# An antibody Fv against a pyridoxamine 5'-phosphate oxidase family protein

The target was a bacterial pyridoxamine 5'-phosphate oxidase family protein, or possibly one domain of it: MTTRKGPWSPDQLERFLADTRVPMRLACNGASGHPVIASLWFLSLEDRLWCATQRSARIVSHLTRDPRCAFEIAEDRPPYHGVRGQGRVRIHDERGEPILRRLIERYLGGSDSDFARWLIARAEGETALSIEPRTLLSWDYRERMEGAA

The starting Fv, numbered sequentially along each chain, was: VH: EVQLQESGPSLVKPSQTLSLTCSVTGDNITNNIWSWIRKFPGNKLEYMGYISFLGSTFYHPSLKSRISITRDTSKNQYYLQLNSVTTEDTATYYCARSFLDYWGQGTSVTVSS VL: DIVLTQSPATLSVTPGDSVSLSCRASQSIKKDLHWYQQKSHESPRLLIKYAQEIESGIPSRFSGSGSGTDFTLSINSVETEDFGMYFCQQAFVTLMTFGGGTKLEIK

Structure prediction before any mutation:
């Protein structure tokens, strides 16, 4: 069950997540006790947030040990608005390539570019991360910042 | 047109840190994967590693303990740091876009006392 | 590491000759093999990607072939501007590697 806070309705949250192309900032508990953070492409699917990364990436080992995470998806230019939350990550090795291909379509607009082909060529080493949100907080300063003119 | 330009010192003493900058124009470094390659005397090319469009890195296993690749997206630059250099690190250093379709002109670095 | 072996190490030709340069991989890399030209005091230039795809702006006298472990770069009617080093490179795995090069020289 996801606790929702902030001004956005579920439909507004869903539209923001579908429309935005800013990367997710995903934080987790590091082995040293310090939090670690990574930037990842994301998409919303099956009531979860999905990312892909190389299985060998350090964040995967941290999330394997402790699946708890925090995340933020936010515009970093005026007018400021976004979503942050907490949740749990599941690792899906068999979904790495399918999720990577969806992310390539979402962020690059297709798979025919040399860059997209390079990413796909490395898909065997890719794993998928699904995030089950436990909390979601929206914030939206668009009205306040527009009025400040 | 995409252009890459290496800059940094041409002479570094053994045990010091080699630091190089790649300045990119004509493309945004958040759009691709950005690489460092070096060519040793004798024309041997070695892929050193990359920094991805999201800031994650890959390093050649033999360099992993000494290498760091970082970026500054506001300056559209990325960087190579190679610690504890020896004379065996003497090479021409290139930055390149991930498919190695655009290369910098290269910078010659000598490691010598 | 995937080792790429190029042969011959040096190829001496007269302009107008047609030549073939070999690159062999230590394991199958399918078609993930790319060819570069490097002239003296210049950066490498991409010629062929994915074994056979000619890069934009490269003269049609260059062609590539092969799959798996055996690859060939062909130059039909060598011109004086073609002399220099030629490298193959694989990107099949994340750790990219280069061949030792073939020097194409006049005479």
């Amino acid at each position: 069950m996801t606790t929702r806070k902030g001004p956005w309705s579920p439909d507004q949250l869903e539209r923001f997540l579908a429309d935005t192309r800013v990367p997710m900032r995903l934080a987790c508990n590091g082995a040293s006790g310090h939090p670690v953070i990574a930037s990842l492409w994301f998409l919303s699917l099956e009531d979860r947030l999905w990312c892909a990364t190389q299985r060998s990436a350090r964040i995967v080992s941290h999330l394997t040990r402790d699946p708890r995470c925090a995340f933020e998806i936010a515009e970093d230019r005026p007018p400021y608005h976004g979503v942050r939350g907490q949740g749990r990550v599941r690792i899906h090795d068999e979904r790495g390539e399918p999720i990577l291909r969806r992310l390539i379509e979402r962020y690059l607009g297709g798979s025919d570019s040399d860059f997209a082909r390079w990413l796909i060529a490395r898909a065997e080493g890719e794993t998928a991360l699904s995030i089950e949100p436990r909390t979601l907080l929206s914030w939206d300063y668009r009205e306040r910042m527009e009025g400040a003119a | 047109e995409v252009q890459l330009q290496e800059s940094g010192p041409s002479l570094v003493k053994p045990s010091q840190t080699l630091s190089l900058t790649c300045s990119v124009t004509g493309d945004n470094i958040t759009n691709n994967i950005w690489s460092w390659i070096r060519k040793f005397p004798g024309n041997k090319l070695e892929y050193m590693g990359y920094i991805s469009f999201l800031g994650s890195t890959f390093y050649h296993p033999s360099l992993k303990s000494r290498i760091s690749i970082t970026r500054d997206t506001s300056k559209n630059q990325y960087y190579l740091q190679l610690n504890s250099v020896t004379t065996e690190d003497t090479a021409t250093y290139y930055c390149a876009r991930s498919f190695l379709d655009y290369w910098g002109q290269g910078t010659s670095v000598t490691v010598s006392s | 590491d995937i080792v790429l072996t190029q042969s011959p190490a040096t190829l001496s030709v007269t302009p107008g000759d047609s030549v073939s340069l070999s690159c062999r991989a230590s394991q199958s890399i399918k078609k993930d093999l790319h060819w570069y030209q490097q002239k003296s005091h210049e950066s490498p230039r991409l010629l062929i990607k994915y074994a056979q795809e000619i890069e934009s702006g490269i003269p049609s006298r260059f062609s590539g072939s092969g799959s798996g472990t055996d690859f060939t770069l062909s130059i039909n009617s060598v011109e004086t501007e073609d002399f220099g080093m030629y490298f193959c490179q694989q990107a099949f795995v994340t750790l990219m590697t280069f061949g030792g090069g073939t020097k194409l020289e006049i005479k």

All structures and binding effects here are model predictions, and experiments might show otherwise.

## The heavy-chain loops and CDR-L3

Trial 1 combined heavy Phe53Tyr in CDR-H2 with light Ala91Pro in CDR-L3, and the result was expected to be a weaker binder than the starting design. One mutation added a hydroxyl to an aromatic ring, and the other constrained the backbone. Neither design could be placed reliably on the target, so contacts offered no explanation.

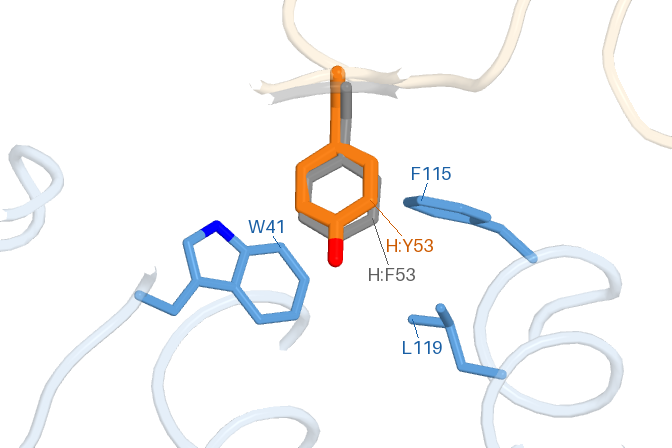
Heavy Phe53Tyr is shown with target Trp41, Phe115 and Leu119, with the old side chain gray, the new one orange and target residues blue. Throughout, dashed lines are the polar contacts of just the one model drawn; the description keeps to bonds found in a majority of the models.

In trial 2, heavy Asn32Glu in CDR-H1 accompanied heavy Ser98Gly and Phe99Asn in CDR-H3, and the modelled interface deteriorated. CDR-H3 lost an aromatic ring and gained a flexible glycine, but with the pose still uncertain, no particular contact could be blamed.

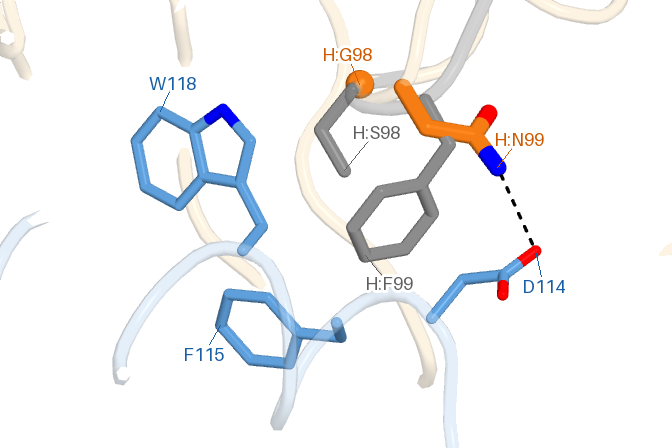
Heavy Phe99Asn and Ser98Gly are shown with target Asp114, Phe115 and Trp118.

Heavy Tyr50Leu, heavy Leu54Asn and light Ala91Lys, in trial 3, gave a binder predicted to be weaker. The set altered the hydrophobic surface of CDR-H2 and put a long, charged side chain into CDR-L3. Again there was no dependable pose to interpret, and the starting design remained the incumbent, the best so far.

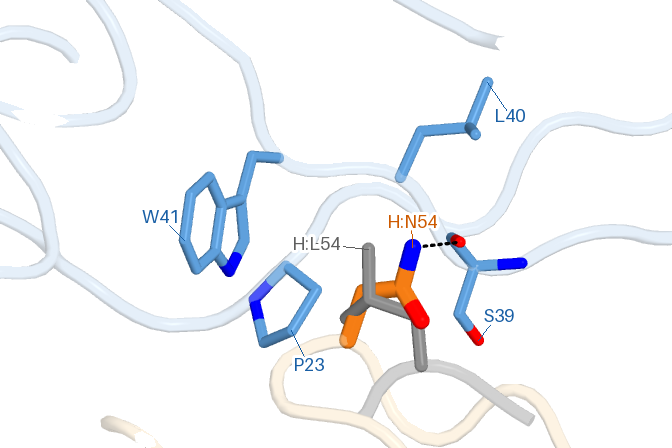
Heavy Leu54Asn is shown with target Pro23, Ser39, Leu40 and Trp41.

Trial 4 introduced heavy Ser56Asn, heavy Ser98Leu and light Thr94Asp, and the modelled interface improved. A defined pose emerged. Heavy Asn56 hydrogen-bonded to the backbone of target Ser39, a strand residue. Heavy Leu98 lay against target Trp118, and light Asp94 formed a salt bridge with target Arg122 on the same helix. Each suited its partner: an amide for backbone, a hydrocarbon for an indole ring, a carboxylate for arginine. Their separate contributions were unknown, and all three passed into the new incumbent.

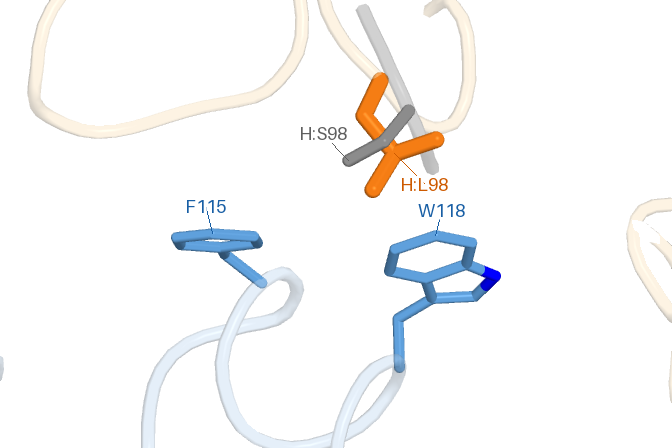
Heavy Ser98Leu is shown with target Phe115 and Trp118.

## Around target Ser39, Phe115 and Arg117

With heavy Asn32Glu, Leu54Ile and Phe99Pro, trial 5 was expected to be a much weaker binder. In the incumbent, heavy Asn32 touched target Phe115, and heavy Phe99 rested on target Asp114 and Trp118. Heavy Leu54 fitted against target Pro23, Ser39, Leu40 and Trp41, with its backbone hydrogen-bonded to Ser39. The variant had no reliable pose. Replacing a broad ring with proline plausibly disturbed CDR-H3, although three contacting positions had changed at once.

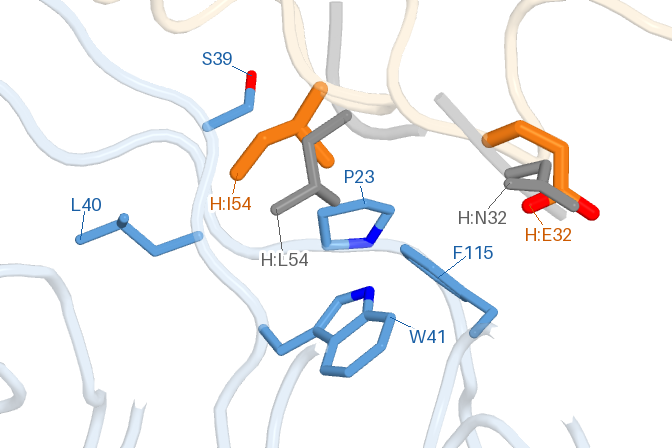
Heavy Leu54Ile and Asn32Glu are shown with target Pro23, Ser39, Leu40, Trp41 and Phe115.

The modelled interface deteriorated in trial 6, which made heavy Asn31Arg, light Tyr50Arg and light Glu53Leu. Heavy Asn31 had only grazed target Phe115. In CDR-L2, however, light Tyr50 had lain against target Arg117 while light Glu53 formed a salt bridge with it. Removing that acid and placing a positive charge beside the target's arginine may explain why the pose became uncertain.

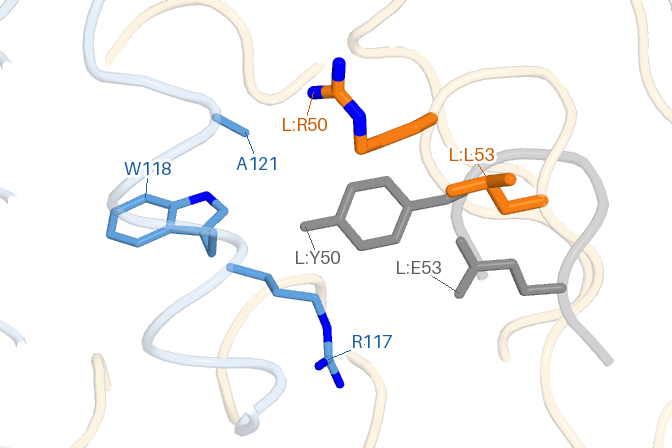
Light Tyr50Arg and Glu53Leu are shown with target Arg117, Trp118 and Ala121.

Trial 7 paired heavy Leu54Ile with light Met96Phe and was predicted to bind more weakly. Light Met96, in CDR-L3, had brushed target Trp118, and a rigid ring may have fitted less easily than flexible methionine. Isoleucine, which branches closer to the backbone, also changed the shape presented to the patch around target Leu40. No clear pose remained to separate these possibilities.

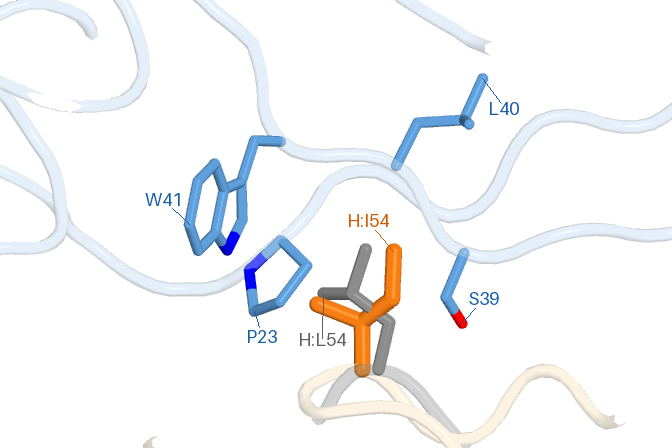
Heavy Leu54Ile is shown with target Pro23, Ser39, Leu40 and Trp41.

Heavy Leu54Ile returned in trial 8 with heavy Phe58Ala, and the expected result was a weaker binder. The pose was again unresolved. Heavy Phe58 had made no consistent contact with the target, so any cost of losing its ring may have been indirect, perhaps through support of CDR-H2. The isoleucine could also have contributed.

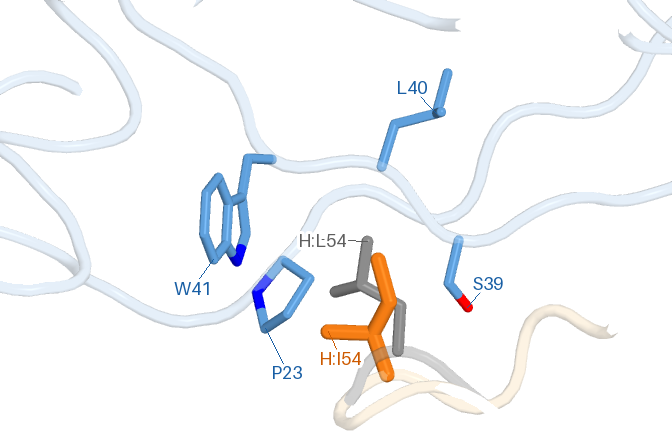
Heavy Leu54Ile is drawn beside target Pro23, Ser39, Leu40 and Trp41.

In trial 9, heavy Asn56Leu and light Glu53Gln made the modelled interface deteriorate sharply. Leucine's side chain could not reproduce the hydrogen bond from heavy Asn56 to the backbone of target Ser39. Glutamine kept the size of light Glu53 but lacked the charge that had paired with target Arg117. Losing polar anchors on both chains probably explained why no settled pose was found. The trial 4 design remained the incumbent.

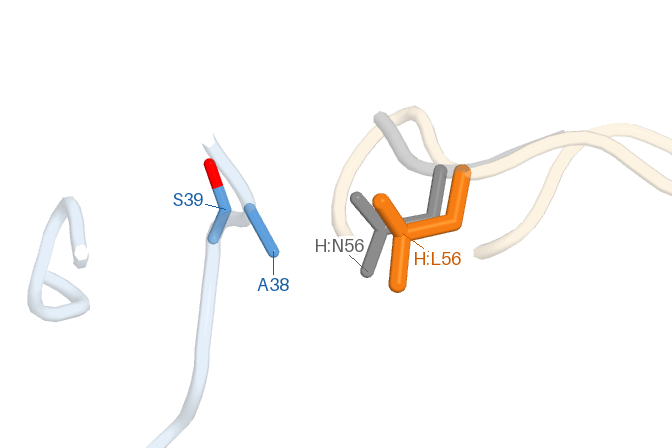
Heavy Asn56Leu is shown with target Ala38 and Ser39.

## The helix face bearing Phe115 and Trp118

Trial 10 made heavy Ser52Glu and Phe53Val, yielding what was expected to be a much stronger binder. Heavy position 52 had no lasting target contact before or after. Heavy Phe53 had lain against target Trp41 and Phe115, whereas the smaller valine met only Phe115. Elsewhere, heavy Leu98 reached target Phe115 and light Tyr50 reached target Ala121, while light Lys49 lost its contact with target Asp114. The smaller side chain may have let the Fv settle better against the helix, though the contacts did not fully explain so large a gain. Both mutations were carried forward.

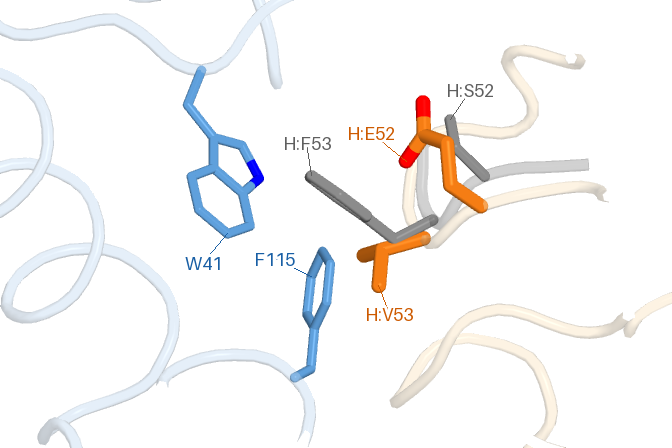
Heavy Phe53Val and Ser52Glu are shown with target Trp41 and Phe115.

Heavy Asn31Ser, Asn32Glu and Ile33Leu joined light Asp32Ile in trial 11, and the modelled interface improved. Heavy positions 31 and 32 had no stable target contacts in the incumbent. Now heavy Ser31 skimmed target Phe115, and heavy Glu32 hydrogen-bonded to that residue's backbone. Heavy Leu33 retained the isoleucine's packing against target Phe115 and Trp118.

In CDR-L1, light Ile32 packed against target Ala121 and Arg122, which the aspartate had scarcely reached, probably because it better suited the alanine's methyl group and the arginine's aliphatic stem. Heavy Arg97 also gained a salt bridge with target Asp114. All four mutations entered the incumbent. Heavy Asn32Glu had appeared in two poorer designs, so its value may have depended on the surrounding sequence.

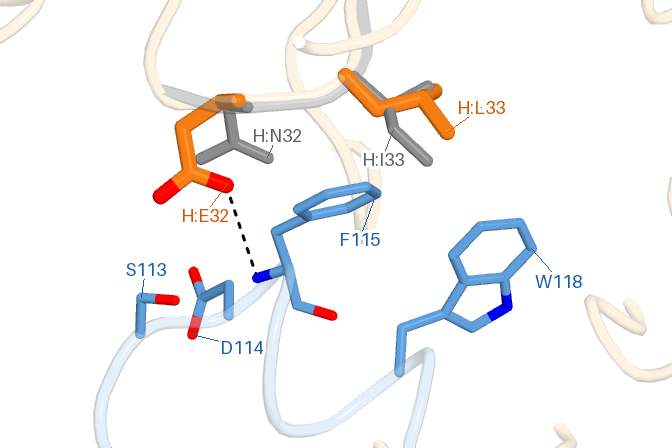
Heavy Ile33Leu and Asn32Glu are shown with target Ser113, Asp114, Phe115 and Trp118.

Trial 12, carrying heavy Asp101Lys and light Ala91Ser, was predicted to be a stronger binder. Heavy Asp101, in CDR-H3, had sat near target Asp114. Lysine made no regular target contact, so any benefit probably came from relieving repulsion between the acids. Light Ser91 kept the alanine's backbone hydrogen bond to target Trp118 and added side-chain hydrogen bonding and packing there. Heavy Leu98 and Leu100 came against target Asp114, while heavy Phe99 left it and heavy Tyr50 left target Trp118. Both mutations were kept.

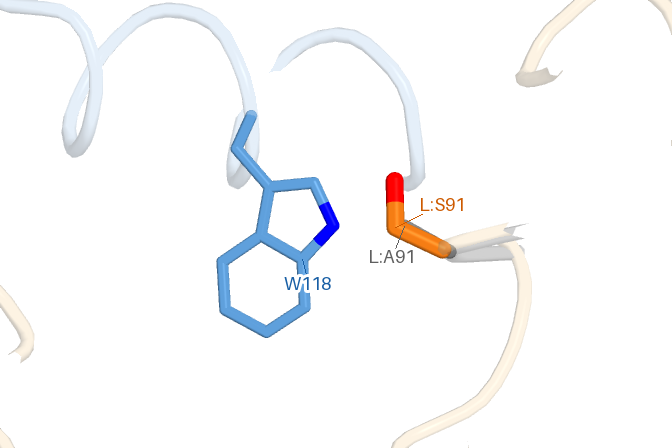
Light Ala91Ser is shown with target Trp118.

## Around target Glu124, Asp114 and Leu40

Light Lys30Gly, Glu55Asp and Phe92Tyr left the modelled interface about as good as before in trial 13. Glycine gave up the salt bridge from light Lys30 to target Glu124, suggesting that this pair was dispensable or its loss was offset. Light position 55 stayed out of steady contact. Light Tyr92 preserved the hydrogen bond to target Arg122, which used the binder's backbone and so needed no particular ring. The incumbent stood.

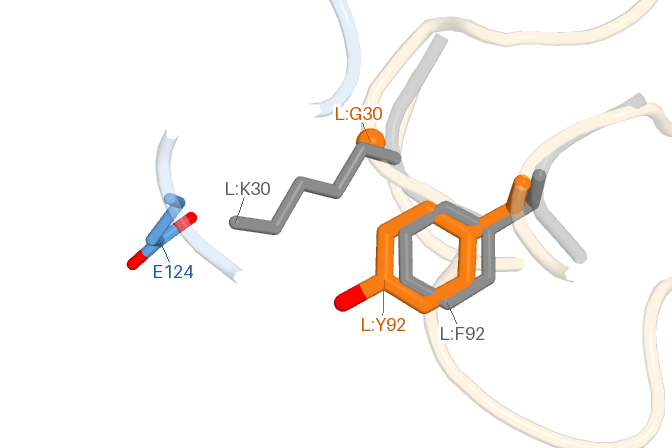
Light Phe92Tyr and Lys30Gly are shown with target Glu124.

Trial 14 combined heavy Phe58Ser with heavy Phe99Pro, and a weaker binder was expected. Neither residue at heavy position 58 engaged the target consistently. Heavy Phe99 had packed against target Trp118, but proline met target Asp114 instead. Heavy Leu98 and Leu100 lost their packing on Asp114, and heavy Glu32 lost its hydrogen bond to target Phe115. Heavy Tyr50 regained target Trp118, apparently without compensating. Proline may have reshaped CDR-H3, although an indirect effect of heavy Ser58 remained possible.

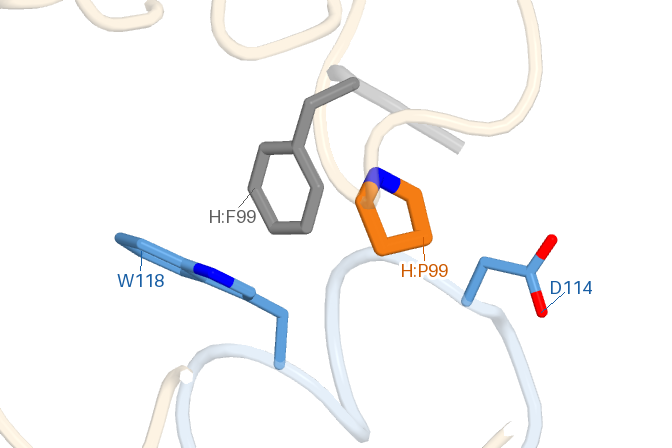
Heavy Phe99Pro is shown with target Asp114 and Trp118.

Heavy Leu54Ile and Lys101Ser, in trial 15, were expected to leave binding essentially unchanged. Isoleucine covered target Pro23, Ser39, Leu40 and Trp41 just as leucine had, so the earlier setbacks involving it may have reflected the accompanying mutations or a less secure pose. Heavy Ser101, like lysine, made no persistent target contact, consistent with the absence of an acid mattering more than a positive charge. Heavy Glu52 gained contact with target Phe115, while heavy Glu32 moved near the like-charged target Asp114. Neither mutation was adopted.

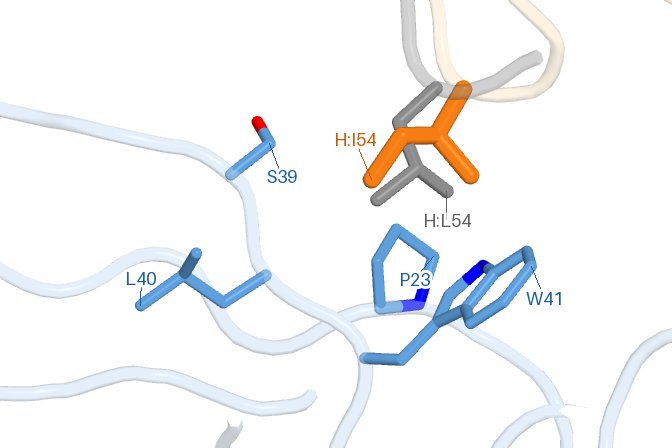
Heavy Leu54Ile is shown against target Pro23, Ser39, Leu40 and Trp41.

## What the target wanted from a binder

The best design came from trial 12. It had a confidently modelled interface and was expected to be a much stronger binder than the starting Fv: VH: EVQLQESGPSLVKPSQTLSLTCSVTGDNITSELWSWIRKFPGNKLEYMGYIEVLGNTFYHPSLKSRISITRDTSKNQYYLQLNSVTTEDTATYYCARLFLKYWGQGTSVTVSS VL: DIVLTQSPATLSVTPGDSVSLSCRASQSIKKILHWYQQKSHESPRLLIKYAQEIESGIPSRFSGSGSGTDFTLSINSVETEDFGMYFCQQSFVDLMTFGGGTKLEIK

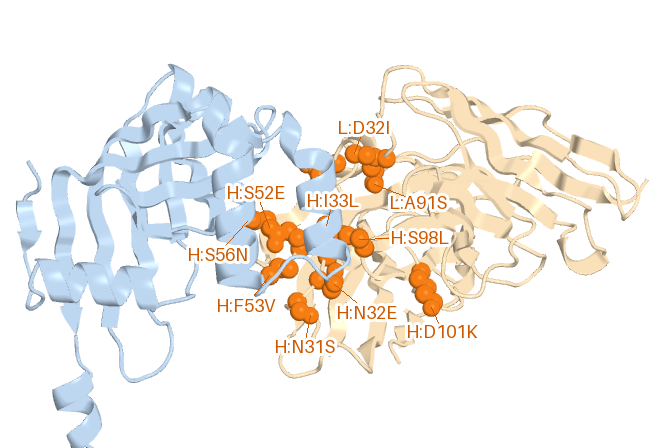
The final complex is shown with the target pale blue, the binder pale orange and side chains that differ from the start as orange spheres.

The predictions favored hydrophobic cover for target Phe115 and Trp118, supplied by heavy Leu33, Val53, Leu98 and Phe99 and light Met96, with a small hydroxyl side chain at light position 91. Light Ile32 and Tyr50 extended the packing to target Ala121. The patch around target Leu40 accepted leucine or, in the mature interface, isoleucine at heavy position 54, beside an amide at heavy position 56 for the Ser39 backbone.

Complementary charges bordered this core in the favored models: light Glu53 for target Arg117, light Asp94 for target Arg122 and heavy Arg97 for target Asp114. The pairing with target Glu124 appeared less important. Like charges remained, with heavy Lys64 near target Arg58 and light Lys49 near target Arg117, and neither was tested.

Because mutations always came in groups, the cautions were inferences. The predictions favored avoiding an acid at heavy position 101, keeping the rings of heavy Phe58 and Phe99, and preserving both the amide beside target Ser39 and the acid beside target Arg117.